Nanobody mutations at the surface of a Bacillota minor capsid protein

The nanobody described here covers a largely helical patch on a minor capsid protein from Bacillota. One stretch of this surface offers polar side chains, including threonine, glutamate and asparagine. Another, from near the end of the chain, mixes aromatic and aliphatic side chains with lysines.

Target sequence: MKIKVDIKLNPTAIKAIQDAMIKSLHLTMEAMKTEINNMQVVPKEIGNLEESAVVGAENNKGFLSYNTPYARKLYYHPEYNFRQDKNPNAQGRWLDPFIHGDKKDWLTKTYGILLKQNSGGVIK

Starting nanobody sequence: ELQLVESGGGLVQAGGSLTVSCAASGFDIEIYPMGWSRQAPGKERELVAGISALGNINYADTVKGRFTISRDNAKNTLYLQMNSLKPEDTAMYYCARIRIINLRKPEYLYWGQGTQVTVSG

The predicted pose of the binder on its target:
Amino acid sequence: MKIKVDIKLNPTAIKAIQDAMIKSLHLTMEAMKTEINNMQVVPKEIGNLEESAVVGAENNKGFLSYNTPYARKLYYHPEYNFRQDKNPNAQGRWLDPFIHGDKKDWLTKTYGILLKQNSGGVIK
Amino acid sequence: ELQLVESGGGLVQAGGSLTVSCAASGFDIEIYPMGWSRQAPGKERELVAGISALGNINYADTVKGRFTISRDNAKNTLYLQMNSLKPEDTAMYYCARIRIINLRKPEYLYWGQGTQVTVSG
């Protein structure tokens, strides 16, 4: 059984919350990109792959993408022998710890902190 | 407004120890890369220690094994414990929020006024 109720909410408060969510998603993805760079895990020769990273937020989701023609090949082939003289921890599948691994909780915590900061006190 | 206030500097004899601290306000240090830089007269500013938001720590070779960076997220405070101090460690020490922990090319976003550490002998 589904029940729909027409509740009139304060449009200014709703917009403020929505804006804070989008801003906080974007900032969370910027923090993720920064931490990936600090982990030195992205395959690196002259830095084009690492520098191609673009972050944002759309449709209530944060995104990070790499815009080189070889990004997919290197990501999905962790068995490759990656040079490690530039980034000592260079590897394939360098995003998996954030998606399904031990750094997922850090993303959630970071988002929560940023959302509280950007909500103007609406979210505690 | 973002503020970083360093304290704990002073005069210490060679071989001694000193801890400097940095109180941050206006942002949570927990979610940003932070670091300590130093500058001696006539020398370039040097990032000596950095800690990423995930807790990855890097030290310059000149201080590795002697200096320890840490943070207390509840107090929003960054620390640098300095042991086995040498005269060449004499410098103004700055707490910084940084974009990337790159000891060769650090990008400082915000920093404080610094605290002077002087090592005699």

Every structure and outcome below is computed, and none comes from an experiment. Residues are numbered sequentially along each chain, not by an antibody scheme.

All three of the nanobody's binding loops reach the target in the starting model. CDR1 lies against target Thr34 and the helix running from Lys109 to Gln117, CDR2 gathers around target Glu35 and Trp106, and the CDR3 backbone hydrogen bonds to target Asn38. Each variant is made from the best design so far, called the incumbent, and compared with it.

1. This variant changes binder glutamate 30 to tyrosine in CDR1. Glu30 rests against target Lys109 and forms a salt bridge with it. Predicted affinity falls sharply, and the starting design remains the incumbent. The variant cannot be placed reliably on the target, so its contacts are unknown. A plausible cause is that a bulky, neutral ring cannot supply the negative charge that paired with the lysine.

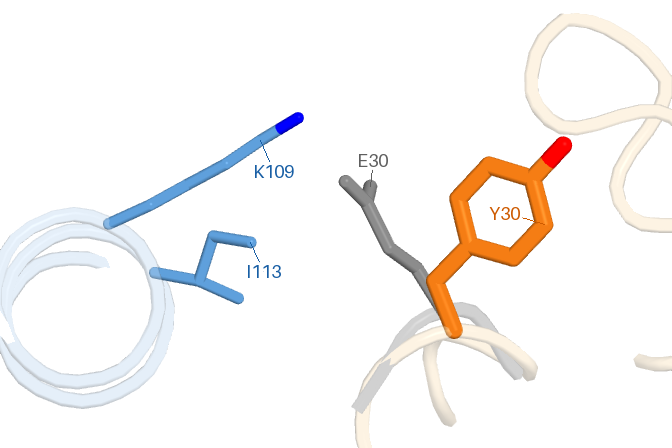
Glutamate 30 to tyrosine is overlaid on the incumbent's pose, with the old side chain in gray, the new one in orange and target Lys109 and Ile113 in blue. These views use one predicted model apiece and draw its polar contacts as dashes; the discussion ignores those that don't recur across predictions.

2. In CDR2, the mutation is leucine 54 to glutamine. Leu54 nestles among target Glu35, Phe98, Lys103 and Trp106, and its backbone hydrogen bonds to Glu35. The calculation strongly disfavors the change, which is dropped. No dependable model of the complex emerges. Glutamine is similar in size to leucine, so the likely problem is a polar amide where aromatic rings call for a nonpolar partner.

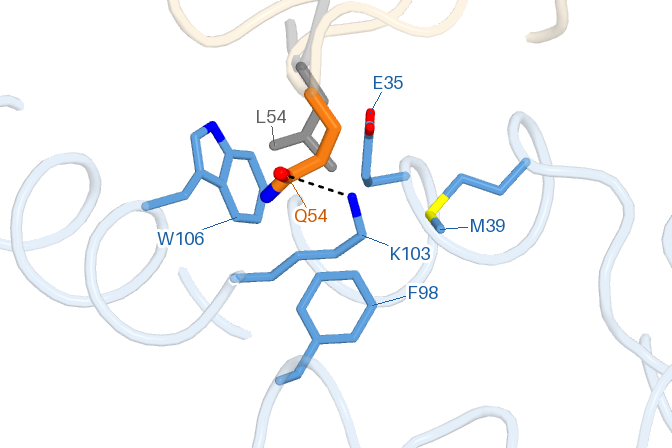
Leucine 54 to glutamine is shown with target Glu35, Met39, Phe98, Lys103 and Trp106.

3. Next comes aspartate 28 to alanine in CDR1. Asp28 contacts target Ile113 and hydrogen bonds to target Gln117. Computed binding is about level, and the incumbent stays. Ala28 only grazes those residues, which suggests that the aspartate's hydrogen bond brings little net benefit, as often happens when water can satisfy the same groups.

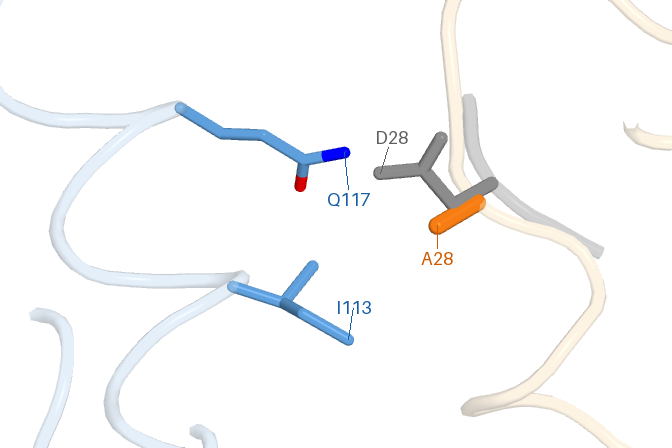
Aspartate 28 to alanine appears beside target Ile113 and Gln117.

4. The mutation alanine 53 to serine adds a hydroxyl to CDR2. Ala53 sits against target Glu35 and Trp106, with a backbone hydrogen bond to Glu35. The variant underperforms in silico and is set aside. Its position on the target is uncertain, but the site may lack either room or a bonding partner for the hydroxyl.

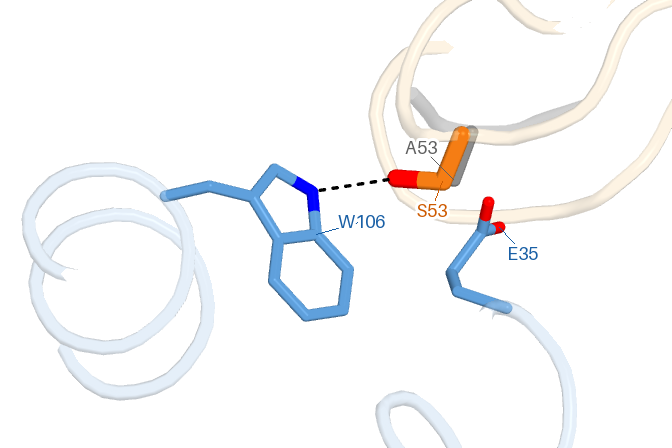
Alanine 53 to serine is drawn with target Glu35 and Trp106.

5. Further along CDR2, the mutation is asparagine 56 to methionine. Asn56 makes only glancing contact with target Met39. Predicted affinity rises, and this variant becomes the incumbent. Met56 now packs against Met39, while in CDR3 the Arg99 backbone gains a hydrogen bond to target Asn38 and Ile101 settles against that same residue. A longer, flexible, nonpolar side chain probably suits the target methionine and may help seat the neighboring loop.

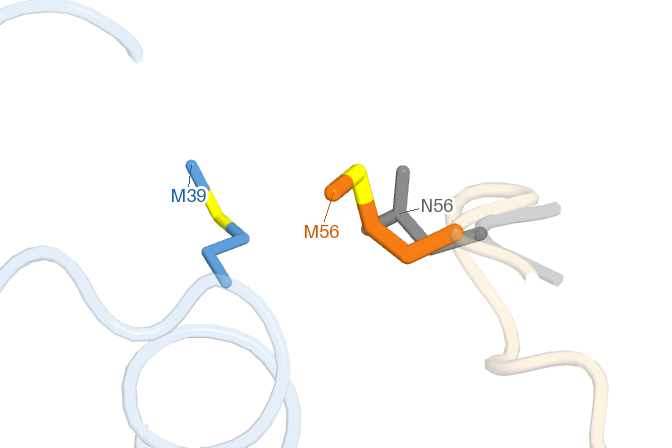
Asparagine 56 to methionine is shown next to target Met39.

6. In CDR3, this variant changes isoleucine 100 to serine. Ile100 skims target Thr34, Asn37 and Asn38. The mutation is predicted to be advantageous and is carried forward with Met56. Ser100 just brushes Asn38, and binder Glu30 shifts its packing from target Lys109 to Ile113 while keeping its salt bridge. The local contacts do not explain the gain, though a small polar residue may suit these polar surroundings better than a poorly buried hydrophobic one.

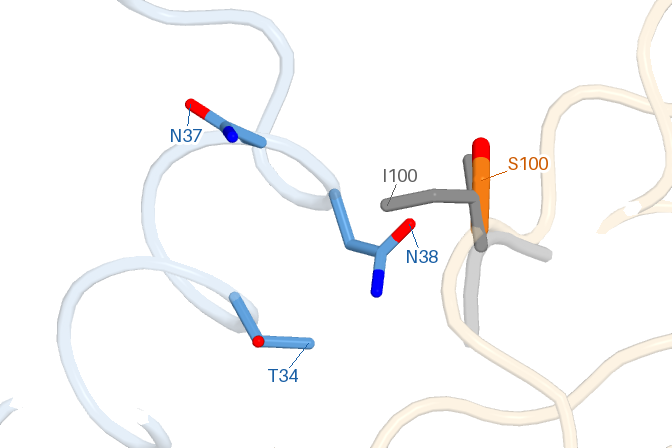
Isoleucine 100 to serine appears with target Thr34, Asn37 and Asn38.

7. Back in CDR2, the mutation is serine 52 to asparagine. Ser52 hydrogen bonds to target Glu35 and lies against target Asn38. Computed binding goes down steeply, so the serine stays. The calculation finds no trustworthy arrangement for this variant. The longer amide probably cannot reproduce the hydroxyl's bond to Glu35 without displacing the adjacent backbone, which binds the same glutamate.

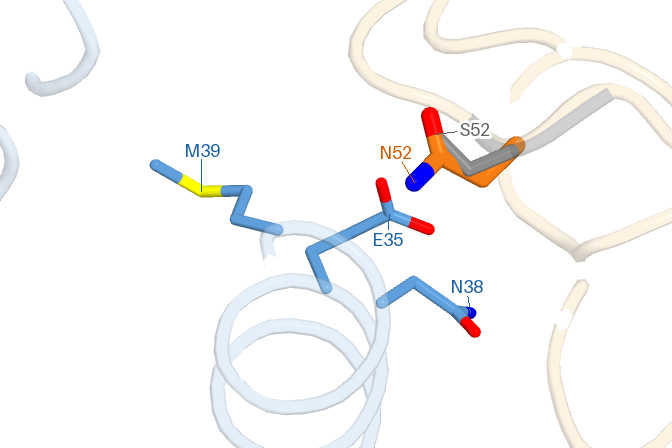
Serine 52 to asparagine is overlaid on the incumbent's pose, near target Glu35, Asn38 and Met39.

8. The mutation aspartate 28 to alanine returns, now in a binder carrying Met56 and Ser100. Asp28 still contacts target Ile113 and hydrogen bonds to Gln117. The variant outperforms the incumbent in silico and replaces it. Ala28 again scarcely reaches either residue, but other contacts move. Binder Asn102 hydrogen bonds to the backbone of target Asn38 and meets target Gln40, while binder Met56 gains packing against Asn38 and Ser52 loses it. Releasing the aspartate's hold may let this version of the nanobody settle differently, so a mutation's value can depend on the rest of the sequence.

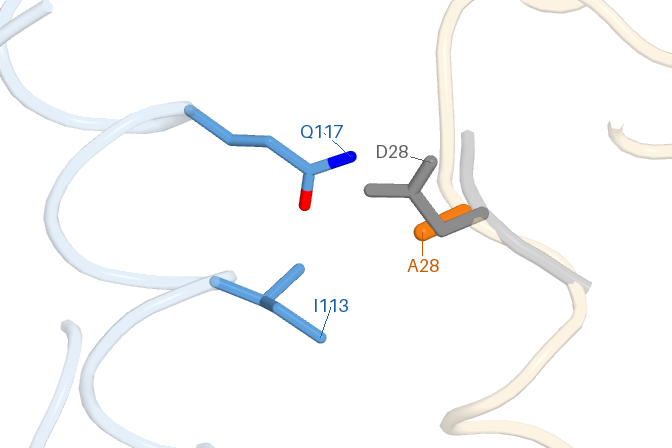
Aspartate 28 to alanine is drawn with target Ile113 and Gln117.

9. This variant changes serine 100 to histidine in CDR3, where Ser100 lightly touches target Asn38. The mutation is predicted to be severely damaging and is not kept. His100 makes similarly faint contact, but binder Arg99 and Asn102 lose their hydrogen bonds to Asn38, and Asn102 leaves target Gln40. Binder Ser52 regains its packing against Asn38. Since serine also ranks above isoleucine here, a reasonable inference is that bulk at position 100 hinders the seating of CDR3.

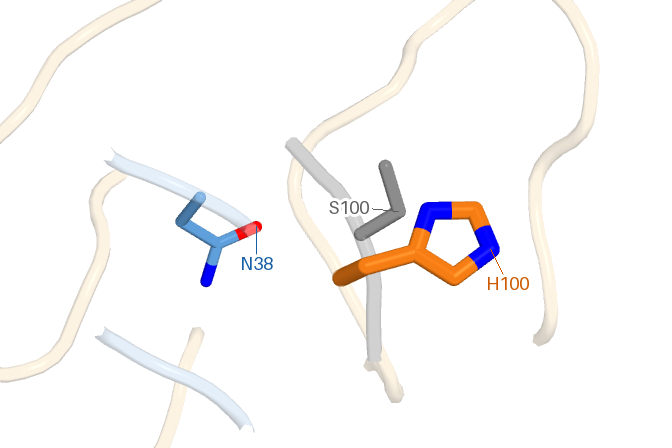
Serine 100 to histidine is shown beside target Asn38.

10. The mutation alanine 53 to glycine removes a methyl group from CDR2. Ala53 leans on target Glu35 and Trp106 and bonds to Glu35 through its backbone. Predicted affinity hardly moves, and alanine is retained. Gly53 gives up the packing but makes backbone hydrogen bonds to both Glu35 and Trp106, perhaps an even trade. Taken with the serine variant, this suggests that the site accepts a smaller residue more readily than a larger, polar one.

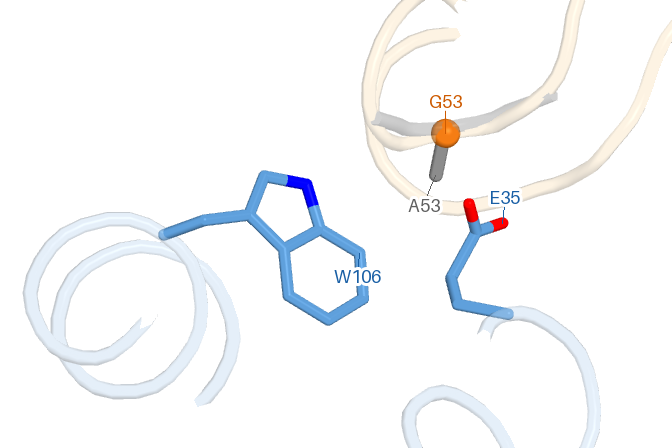
Alanine 53 to glycine appears with target Glu35 and Trp106.

11. In CDR3, the next mutation is arginine 99 to histidine. Arg99 hydrogen bonds to target Asn38 through its backbone. The change is predicted to be tolerated, with no clear gain, and the incumbent stands. His99 keeps the same bond, presumably because a main-chain contact does not need the arginine side chain.

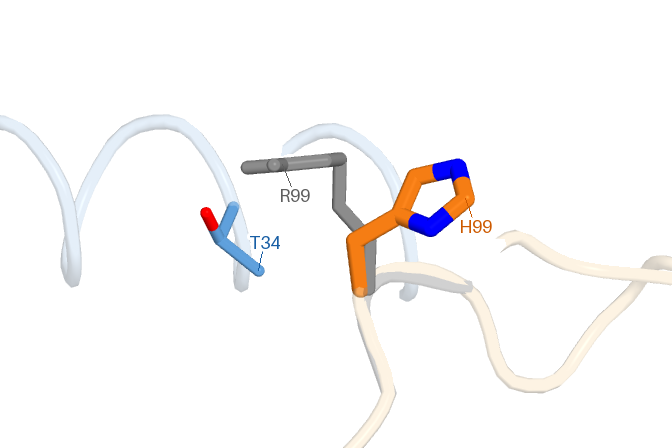
Arginine 99 to histidine is drawn near target Thr34.

12. Also in CDR3, this variant changes asparagine 102 to threonine. Asn102 bonds to the backbone of target Asn38 and rests on target Gln40. The calculation favors neither version, so asparagine remains. Thr102 keeps the Gln40 contact without the hydrogen bond, and binder Met56 loses its packing against Asn38. Those lost contacts appear dispensable in this setting.

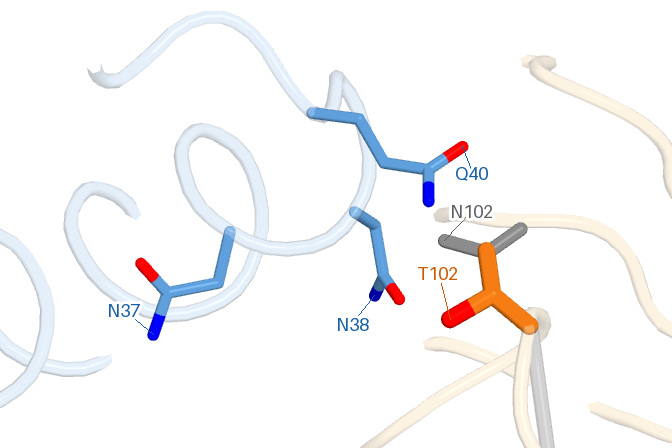
Asparagine 102 to threonine is shown with target Asn37, Asn38 and Gln40.

13. The mutation arginine 99 to glutamate reverses a charge in CDR3, at the residue whose backbone bonds to target Asn38. Computed binding is essentially unchanged, and Arg99 stays. Glu99 preserves the backbone bond and adds a hydrogen bond to target Thr34, which brings no evident benefit. With arginine, histidine and glutamate all ranking alike, charge seems to matter little here.

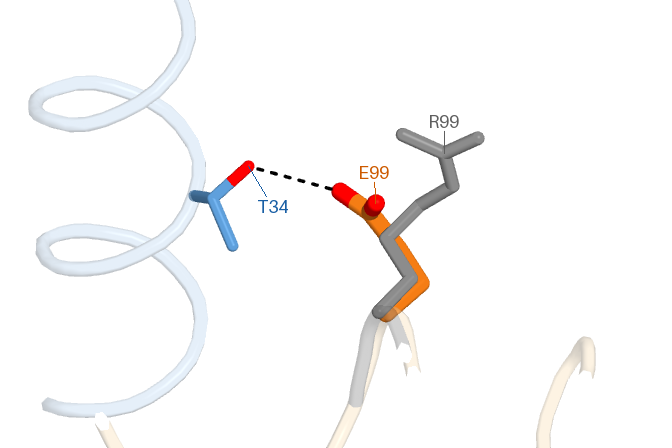
Arginine 99 to glutamate appears beside target Thr34.

14. In CDR1, the mutation is alanine 28 to glycine. Ala28 has only marginal contact with target Ile113 and Gln117. Predicted affinity falls, and alanine is kept. Gly28 grazes Gln117 alone, and binder Asn102 loses its contacts with target Asn38 and Gln40. Glycine's flexibility may loosen CDR1 and undo the seating that accompanies alanine.

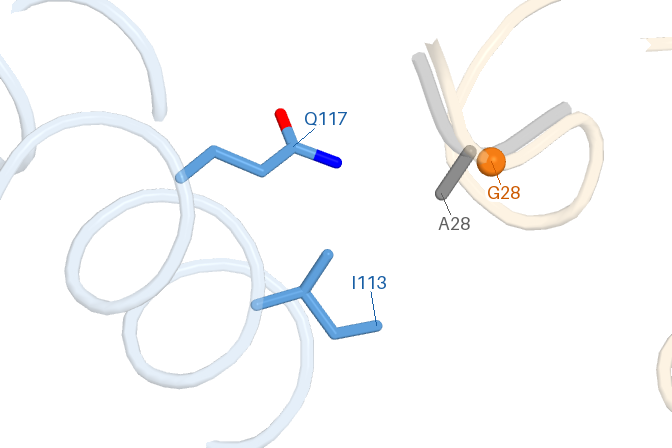
Alanine 28 to glycine is drawn with target Ile113 and Gln117.

15. This variant changes leucine 54 to phenylalanine in CDR2. Leu54 fits among target Glu35, Phe98, Lys103 and Trp106, with its backbone bonded to Glu35. The mutation is disfavored by the calculation, leaving the incumbent in place. Phe54 keeps all those contacts and also reaches target Met39, so the contacts alone do not explain the decline. The rigid ring may fit less comfortably than leucine, which would mean that shape matters here as well as nonpolar character.

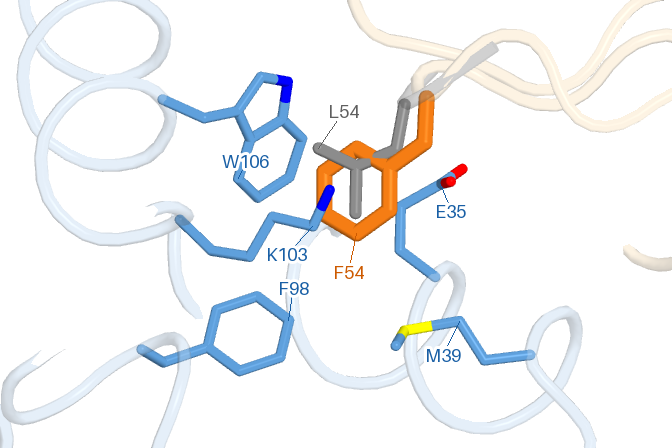
Leucine 54 to phenylalanine is shown among target Glu35, Met39, Phe98, Lys103 and Trp106.

The best design overall is variant 8, which combines aspartate 28 to alanine, asparagine 56 to methionine and isoleucine 100 to serine. It far outperforms the starting design in silico, although its interface is predicted with only moderate confidence.

Final nanobody sequence: ELQLVESGGGLVQAGGSLTVSCAASGFAIEIYPMGWSRQAPGKERELVAGISALGMINYADTVKGRFTISRDNAKNTLYLQMNSLKPEDTAMYYCARIRSINLRKPEYLYWGQGTQVTVSG

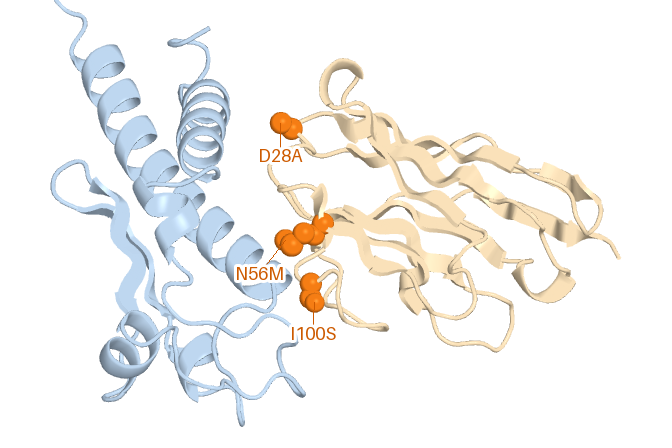
The whole final complex shows the target in pale blue and the binder in pale orange, with side chains that differ from the start as orange spheres.

Against this target, the predictions favor a close-fitting CDR2 around target Glu35 and Trp106. That means serine at binder position 52, alanine or glycine at 53, leucine at 54 against the target's aromatic rings, and methionine at 56 to reach target Met39. In CDR1 they favor alanine at 28 alongside the other retained mutations, and glutamate at 30 opposite target Lys109. Binder Ile31 covers target Thr110, Ile113 and Leu114, and binder Pro33 meets target Thr34, though neither position is varied.

CDR3 holds target Asn38 largely through backbone hydrogen bonds from positions 99 and 101. The predictions favor a small residue, serine, at 100 and allow some freedom at 99 and 102. They disfavor glycine at binder position 28, tyrosine at 30, larger side chains at 52, 53 and 100, and a polar or aromatic replacement for Leu54.